Researcher: The target is a bacterial NIF system FeS cluster assembly NifU C-terminal domain-containing protein.

Target sequence: MFERVEAVIDHLRPALQSDGGDVELVDVNDGIVTLHLLGACSGCPMSTMTLKMGIERAIKQSVPEILEVIAV

Starting antibody Fv: VH: EVQLVQSGAEVKKPGSSVKVSCKASGYIFSYYGLSWVRQAPGQGLEWMGEILSSIGLTYYAQKFQGRVTITADESTSTAYMELSSLRSEDTAVYYCARDIHFFGEPAYWGQGTLVTVSS VL: NFMLTQPHSVSESPGKTVTISCTRSSGSIGSGPVQWYQQRPGSAPTTVIYRDSQRPSGVPDRFSGSIDSSSNSASLTISGLKTEDEADYYCQSYDSSSDELVFGGGTKLTVL

A model of the two together, with the target as the first chain:
């Protein structure tokens, strides 16, 4: 499961990096994905919320077993 | 410079379909979401749907579900919006708009495409 | 599902300040970032504020955006009004319950 989620994140990472951000996949456990948002993505609640929502939708479409995405 | 150039105005009869194109330049097309928004004469902005082509993800407003199809051709950096079963109420200017990021924040707008539905 | 309610019209004199409100009908205004668009007659919309309070490059600093959680609203404030600011203004936010973008009804700003 970790590898399937990482593949989705790798696909999105170039777009995040072009905007000065990045993302790290920390854990996938019991249908819960834990991400670390980096750079421009990391400190702004509005940017964090928008990125989490977009990333969560992309992950759930490709890996429907995922229930929730948490950003730390 | 981000640019979105849309196809020209169209006049359609009720019951037909229209397909509007939006050619993007100045950025990597697959990195960003692209919304379709329409505006009837004298009215406000109305969101129709969005595509994030890098992952084949398409969203539709409930109001248009079943009548609108949004697609993209990454090789030409072009998005398309097709609206079927046209009615006079569908007379509007149709805009494409690229998000700031890949979802939910339209920021760069095309010039608009007038679609007139008349009998 | 929620609505964003804006005043239908506002007017003010050149050099003065105007504030345009955008009130969310249900759920918190802070649960999604708010954008503001300017649309001059016959033109496509342009972004004047994104993510509540950020200005795109080229937008004058006399345009500002804010959030008021107590009234559950966003506001666009334009100081030093110019006749060129006469336009329609729309707020927009995201509805996570339906995955839809929601626009306010629009506000016609007249500069007299």
């Amino acid at each position: 499961m970790f590898e399937r989620v990482e593949a989705v994140i790798d696909h999105l990472r170039p777009a995040l990096q072009s905007d000065g951000g990045d993302v790290e996949l920390v854990d996938v456990n019991d249908g819960i994905v834990t991400l670390h948002l980096l750079g421009a993505c990391s400190g702004c609640p509005m940017s964090t919320m928008t990125l989490k929502m977009g990333i969560e939708r992309a992950i759930k479409q490709s890996v429907p077993e995922i229930l929730e995405v948490i950003a730390v | 410079e981000v640019q979105l150039v849309q196809s020209g105005a169209e006049v359609k009869k009720p019951g037909s379909s229209v397909k509007v194109s939006c050619k993007a330049s100045g950025y990597i097309f697959s990195y960003y979401g692209l919304s379709w928004v329409r505006q009837a004469p004298g009215q406000g902005l109305e969101w129709m749907g969005e595509i994030l082509s890098s992952i084949g993800l398409t969203y539709y407003a409930q109001k248009f579900q079943g009548r609108v199809t949004i697609t993209a051709d990454e090789s030409t950096s072009t998005a398309y919006m097709e609206l079927s079963s046209l009615r006079s109420e569908d007379t509007a200017v149709y805009y494409c708009a690229r998000d700031i990021h890949f979802f939910g924040e339209p920021a760069y707008w095309g010039q608009g495409t007038l679609v007139t539905v008349s009998s | 599902n929620f609505m964003l309610t804006q005043p239908h019209s506002v007017s003010e004199s050149p050099g003065k300040t105007v504030t345009i409100s955008c009130t969310r009908s249900s759920g918190s205004i802070g649960s999604g970032p708010v954008q503001w668009y300017q649309q001059r007659p016959g033109s496509a919309p342009t972004t004047v504020i994104y993510r509540d309070s950020q200005r795109p490059s080229g937008v004058p600093d006399r345009f500002s955006g804010s959030i008021d959680s107590s009234s559950n609203s966003a506001s666009l404030t334009i100081s030093g009004l110019k006749t060129e600011d006469e336009a329609d203004y729309y707020c927009q936010s995201y509805d996570s319950s339906s995955d839809e973008l929601v626009f306010g009804g629009g506000t016609k700003l007249t500069v007299l």

Modeller: All structures and binding effects discussed here are computed predictions, not measurements.

Researcher: Numbering each chain sequentially, does the light-chain D52N mutant improve binding over the start?

Modeller: Yes, it is a predicted improvement, and we carry it forward. In CDR-L2, the aspartate only grazes target M46, whereas asparagine packs against it. A neutral amide probably suits a methionine neighbour better than a charge does. Elsewhere, heavy-chain E50 gains a salt bridge to target R57, heavy-chain F102 reaches target L12, and light-chain P33 meets target T50.

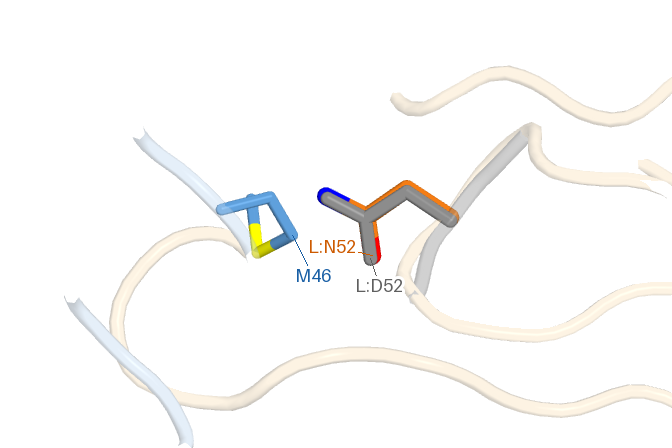
Light-chain D52N beside target M46, with the old binder laid onto the new pose, the old side chain gray, the new one orange and the target blue. The close-ups each come from a single predicted structure, whose polar contacts are dashed; some don't hold up in repeat predictions, and the text doesn't count them.

Researcher: Does light-chain R51V strengthen the hold on the target?

Modeller: No, predicted binding gets far weaker. This CDR-L2 arginine lies against target M46 and S47 and hydrogen-bonds to the serine. Valine lacks both the reach and the polar tip, which may explain the loss, though the mutant has no reliable pose to inspect.

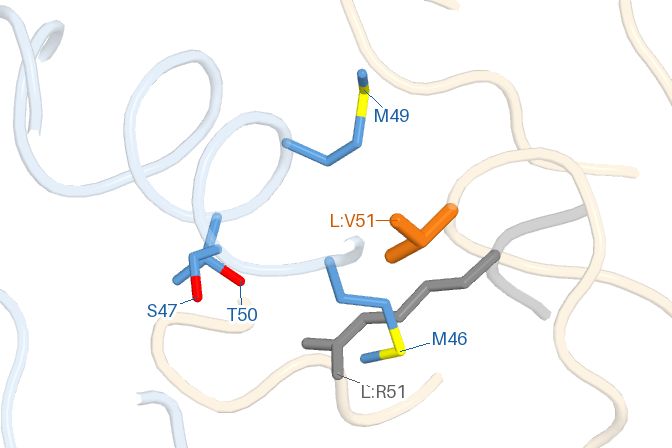
Light-chain R51V with target M46, S47, M49 and T50.

Researcher: If the best design so far acquires heavy-chain F103N, which way does binding move?

Modeller: Sharply downward, the prediction says. The CDR-H3 phenylalanine rests on target G54 and R57, and with asparagine the antibody cannot be placed confidently. Glycine leaves an open patch on a helix, which a broad ring plausibly covers better than a small amide.

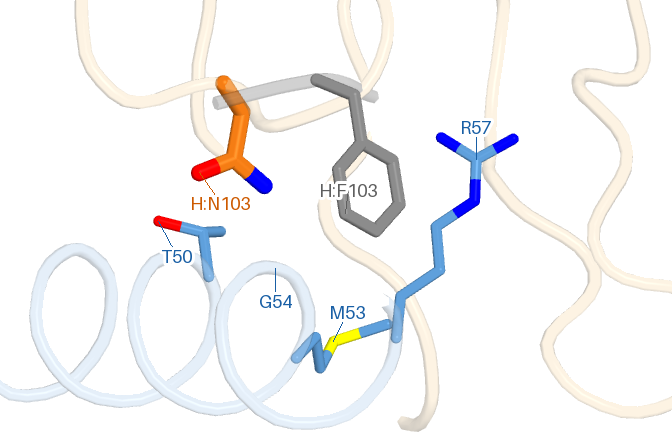
Heavy-chain F103N laid onto the earlier pose, with target T50, M53, G54 and R57.

Researcher: I need a binder at least as good as the best design so far. Does heavy-chain I55L clear that bar?

Modeller: Yes, it is predicted to surpass it, so leucine stays. Isoleucine at this CDR-H2 position contacts target H11, while leucine also reaches V8 and L12 on the same helix. Branching farther from the backbone seems to fit that hydrophobic face better. Heavy-chain Y32 and H101 also gain contact with target A15.

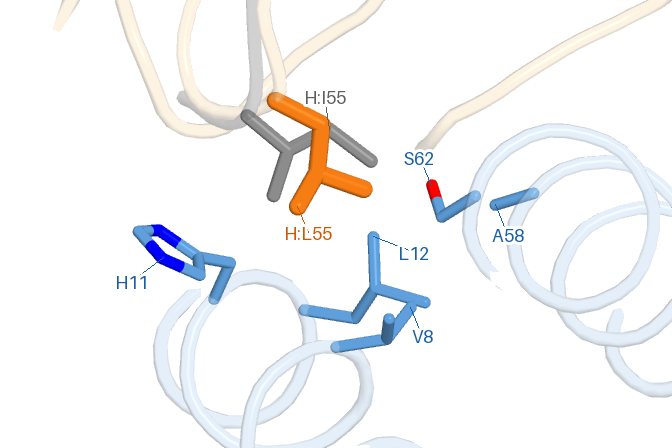
Heavy-chain I55L with target V8, H11, L12, A58 and S62.

Researcher: Is heavy-chain L57T together with light-chain R51N an improvement?

Modeller: No, a large predicted regression, with no dependable pose. Heavy-chain L57, in CDR-H2, ordinarily packs against target A58 and Q61, and the arginine engages target M46 and S47. Shortening the arginine may hurt as it appears to with valine, but the two mutations cannot be separated here.

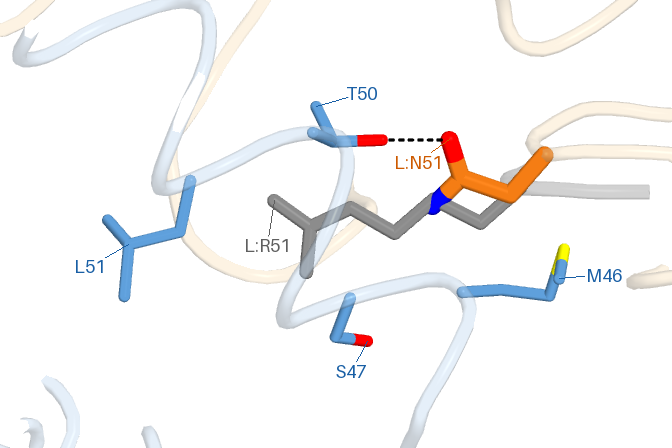
Light-chain R51N with target M46, S47, T50 and L51.

Researcher: Do heavy-chain G104P and light-chain G32A strengthen the hold?

Modeller: Yes, modelled binding strengthens, and both join the best design so far. The CDR-H3 glycine has no lasting target contact, but proline packs against target R57. In CDR-L1, glycine brushes target M49, and alanine brushes M53 as well. Light-chain R51 gains a hydrogen bond to target T50, while heavy-chain Y32 loses target A15 and S18, and heavy-chain S54 loses a backbone hydrogen bond to target H11. Replacing glycines may stiffen the loops and add nonpolar surface, but neither mutation can take the credit alone.

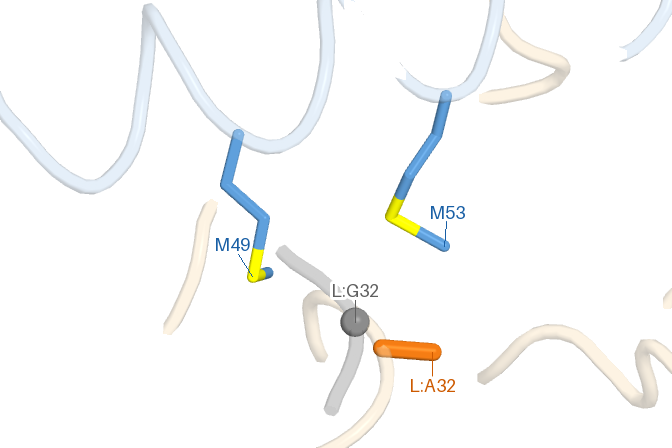
Light-chain G32A with target M49 and M53.

Researcher: Suppose we add light-chain S98T. Where does binding go?

Modeller: Probably nowhere; the prediction stays flat, so we keep serine. Neither side chain at this CDR-L3 position touches the target consistently, leaving the extra methyl group little to do.

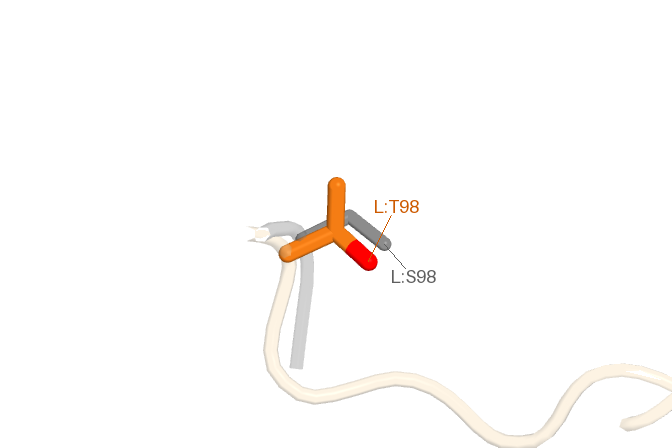
Light-chain S98T, with no target residue close enough to draw.

Researcher: Does heavy-chain S54Y at least equal the best design so far?

Modeller: No, its predicted binding falls short. The CDR-H2 serine skims target H11. Tyrosine packs against target L12, but neighbouring heavy-chain L55 loses that same contact. The bulky ring appears to displace a leucine that already fits well.

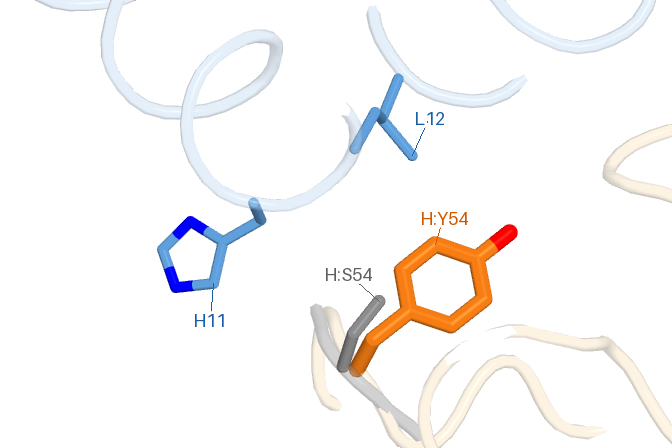
Heavy-chain S54Y with target H11 and L12.

Researcher: Does light-chain Y94D represent an improvement?

Modeller: No, it is a severe regression in the predictions. This CDR-L3 tyrosine lies against target M53, and the aspartate mutant yields no trustworthy pose. Methionine packs well with aromatic rings, so a short, charged side chain is probably a poor substitute.

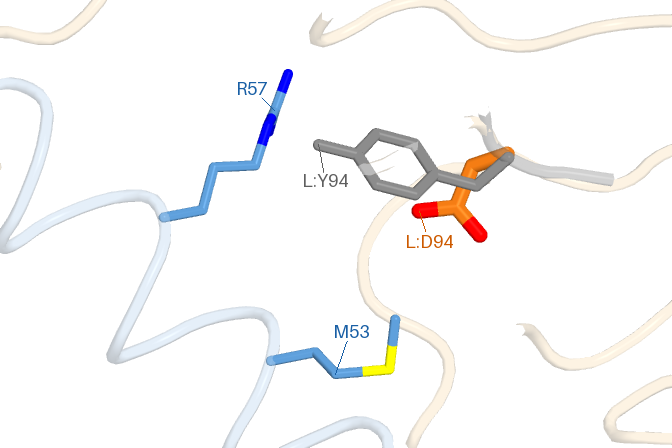
Light-chain Y94D laid onto the earlier pose, with target M53 and R57.

Researcher: Does light-chain S31G tighten binding?

Modeller: No, computed binding stays roughly where it is, and serine remains. Either residue at this CDR-L1 position makes only glancing contact with target M49 and M53, suggesting that the hydroxyl contributes little.

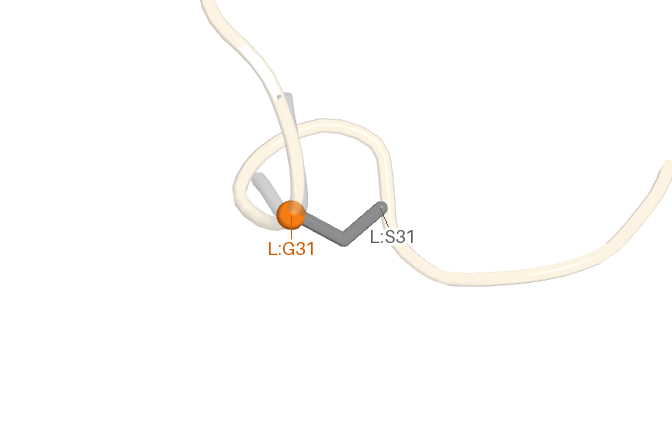
Light-chain S31G, with no target residue near enough to draw.

Researcher: With heavy-chain Y31T and L57Y together, which direction does binding take?

Modeller: It is expected to stay level, so neither is kept. In CDR-H1, tyrosine covers target P14, A15 and S18, whereas threonine retains only P14. Heavy-chain Y57 keeps the leucine's contacts with target A58 and Q61, adds S62, and hydrogen-bonds to that serine and the A58 backbone. Heavy-chain Y32 regains target A15 and S18, but target T50 loses its packing with light-chain P33 and its hydrogen bond with light-chain R51. Gains and losses may cancel.

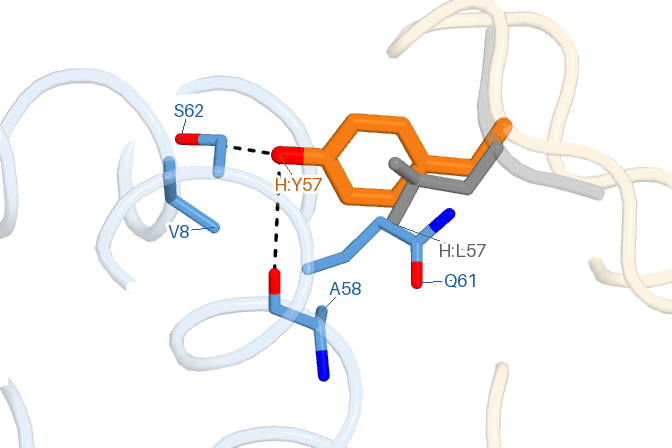
Heavy-chain L57Y with target V8, A58, Q61 and S62.

Researcher: Does heavy-chain F102Y meet the bar set by the best design so far?

Modeller: No, it is predicted to fall below it. This CDR-H3 phenylalanine sits among target L12, A15, L16, L51 and G54, a nonpolar patch spanning two helices. Tyrosine loses target L12 and G54. Its hydroxyl is probably awkward to accommodate there, nudging the ring out of place.

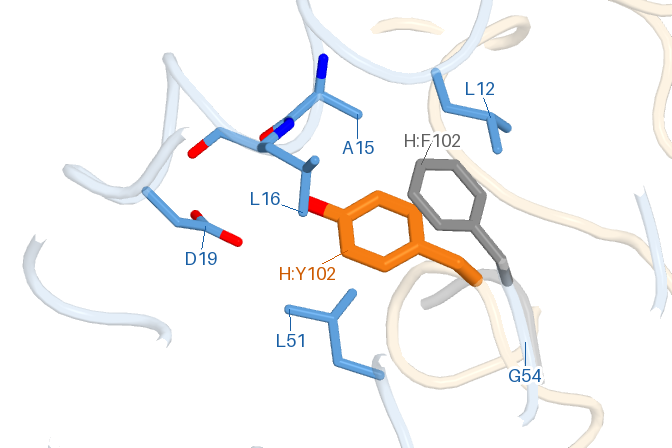
Heavy-chain F102Y with target L12, A15, L16, D19, L51 and G54.

Researcher: Is the mutant with heavy-chain F103T and E105S an improvement?

Modeller: No, a major predicted regression. The phenylalanine now covers target T50, M53 and G54, while threonine reaches only T50. Farther along CDR-H3, glutamate also packs against target T50, and serine makes no stable contact. Both mutations shrink the loop's footprint. Losing the ring is a plausible cause, given heavy-chain F103N, but the glutamate may matter too.

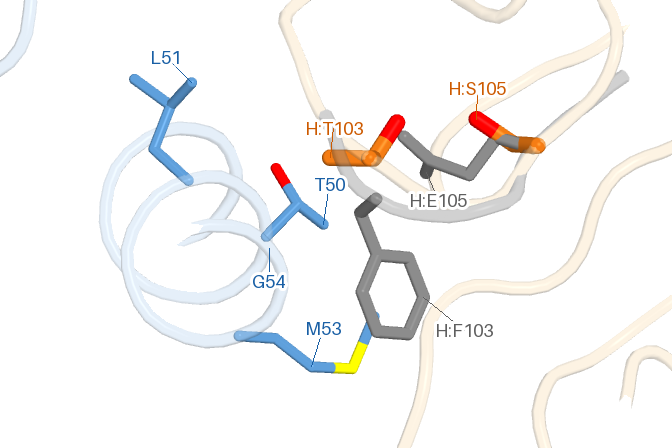
Heavy-chain F103T and E105S with target T50, L51, M53 and G54.

Researcher: Do heavy-chain L57G and F103P give a firmer hold?

Modeller: No, modelled binding is much weaker, and no convincing pose emerges. Glycine removes the side chain that meets target A58 and Q61. Proline removes the aromatic ring over target T50, M53 and G54 and may also distort CDR-H3. How the loss divides between them is unknown.

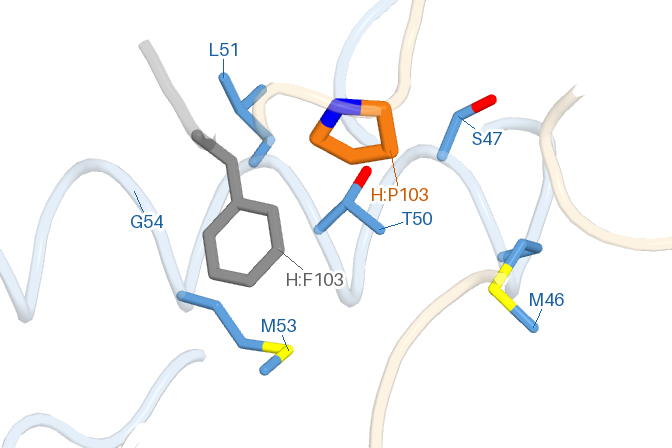
Heavy-chain F103P laid onto the earlier pose, with target M46, S47, T50, L51, M53 and G54.

Researcher: If we introduce heavy-chain L55Y and F102G, how does binding move?

Modeller: Steeply downward, by prediction, and the antibody adopts a different pose. Glycine keeps none of the phenylalanine's steady contacts. Where leucine meets target V8, H11 and L12, tyrosine instead lies on target M49 and M53 and hydrogen-bonds to K52 and E56. Those new contacts probably reflect an antibody that has lost its hydrophobic anchoring and settled elsewhere.

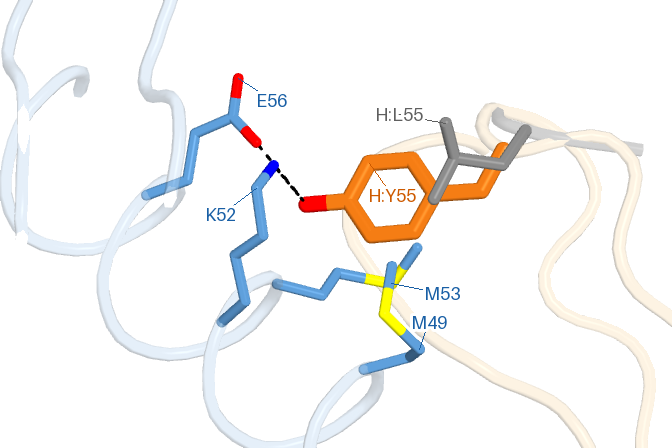
Heavy-chain L55Y with target M49, K52, M53 and E56, the old binder laid onto the new pose.

Researcher: Is the mutant with heavy-chain L55H and L57R at least as good as the best design so far?

Modeller: No, predicted binding falls far short. Histidine gives up target V8 and L12 and scarcely reaches H11. Arginine trades packing against target A58 and Q61 for a hydrogen bond to S62, and heavy-chain Y59 gains one to target Q61. The polar contacts apparently cannot repay the lost leucine packing.

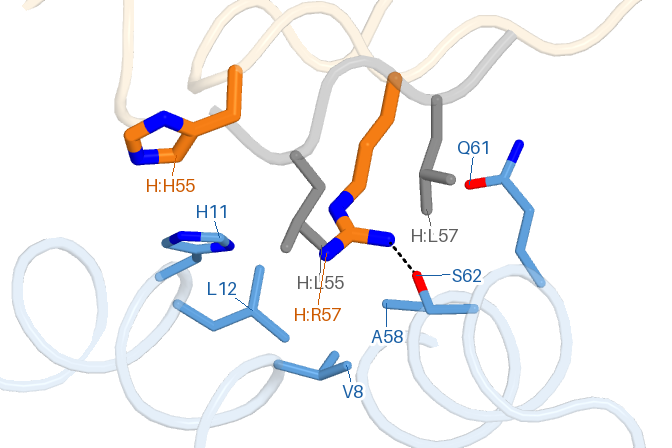
Heavy-chain L55H and L57R with target V8, H11, L12, A58, Q61 and S62.

Researcher: Does heavy-chain Y31H improve binding?

Modeller: No, it is predicted to be neither better nor worse, so tyrosine stays. Histidine keeps target P14 and A15 and drops S18. A smaller ring seems sufficient at this CDR-H1 position.

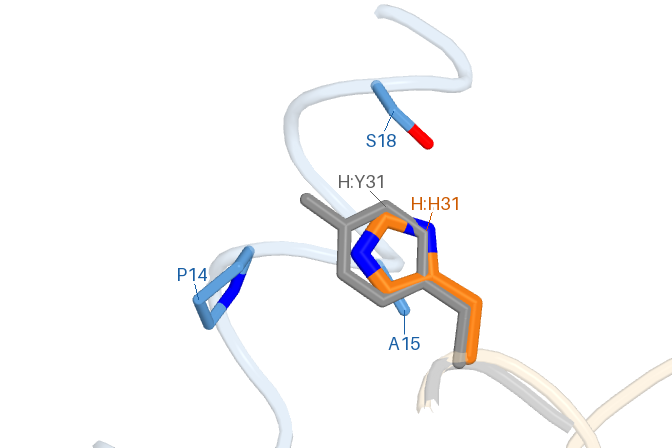
Heavy-chain Y31H with target P14, A15 and S18.

Researcher: Does light-chain P33E strengthen the hold?

Modeller: No, expected binding weakens greatly. The CDR-L1 proline rests on target T50, whereas glutamate finds no steady partner. The pose shifts, heavy-chain E105 loses target T50, and light-chain R51 loses its hydrogen bonds to target S47 and T50. Proline may hold this region in shape, or the added charge may be poorly tolerated.

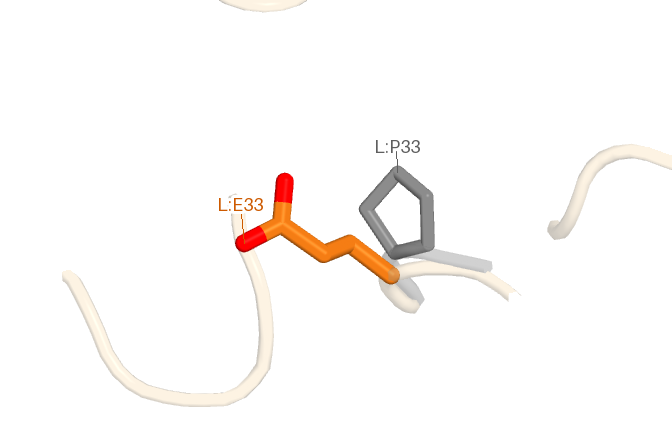
Light-chain P33E, the old binder laid onto the new pose, with no target residue close enough to draw.

Researcher: Which design is best overall?

Modeller: The one carrying heavy-chain I55L and G104P with light-chain G32A and D52N. Its predicted binding is far better than the start's, with moderate confidence in the modelled interface.

Its sequence is: VH: EVQLVQSGAEVKKPGSSVKVSCKASGYIFSYYGLSWVRQAPGQGLEWMGEILSSLGLTYYAQKFQGRVTITADESTSTAYMELSSLRSEDTAVYYCARDIHFFPEPAYWGQGTLVTVSS VL: NFMLTQPHSVSESPGKTVTISCTRSSGSIGSAPVQWYQQRPGSAPTTVIYRNSQRPSGVPDRFSGSIDSSSNSASLTISGLKTEDEADYYCQSYDSSSDELVFGGGTKLTVL

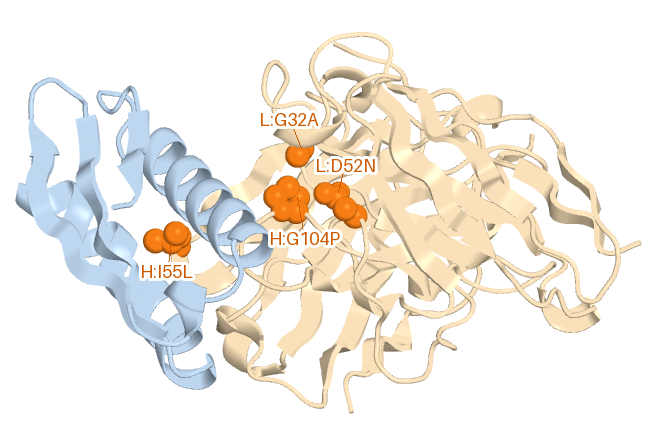
The whole final complex, with the target pale blue, the binder pale orange and side chains that differ from the start as orange spheres.

Researcher: What does this target want from a binder?

Modeller: The predictions favor closely fitted nonpolar side chains on its helices. Heavy-chain F102 covers the patch around target L12, L16 and L51, heavy-chain F103 lies over target G54, and light-chain Y94 supplies a ring for target M53. Leucine at heavy-chain 55 suits target V8, H11 and L12, while heavy-chain L57 adds packing at target A58 and Q61, although no mutant tests it alone.

Around that core, they favor a long hydrogen-bond donor at light-chain 51 for target S47 and T50, a neutral residue at light-chain 52, and proline at light-chain 33. Heavy-chain P104 and light-chain A32 are favored as a pair. Heavy-chain E50 and light-chain D99 offer negative charges to target R57, and heavy-chain H101 hydrogen-bonds to target D19, though their contributions are untested. Heavy-chain 31 and light-chain 31 and 98 tolerate modest changes.

The predictions argue against shrinking the central rings, adding a hydroxyl at heavy-chain 102, crowding heavy-chain 54, or placing acids at light-chain 33 or 94. They also disfavor giving up the CDR-H2 leucines' packing in exchange for hydrogen bonds.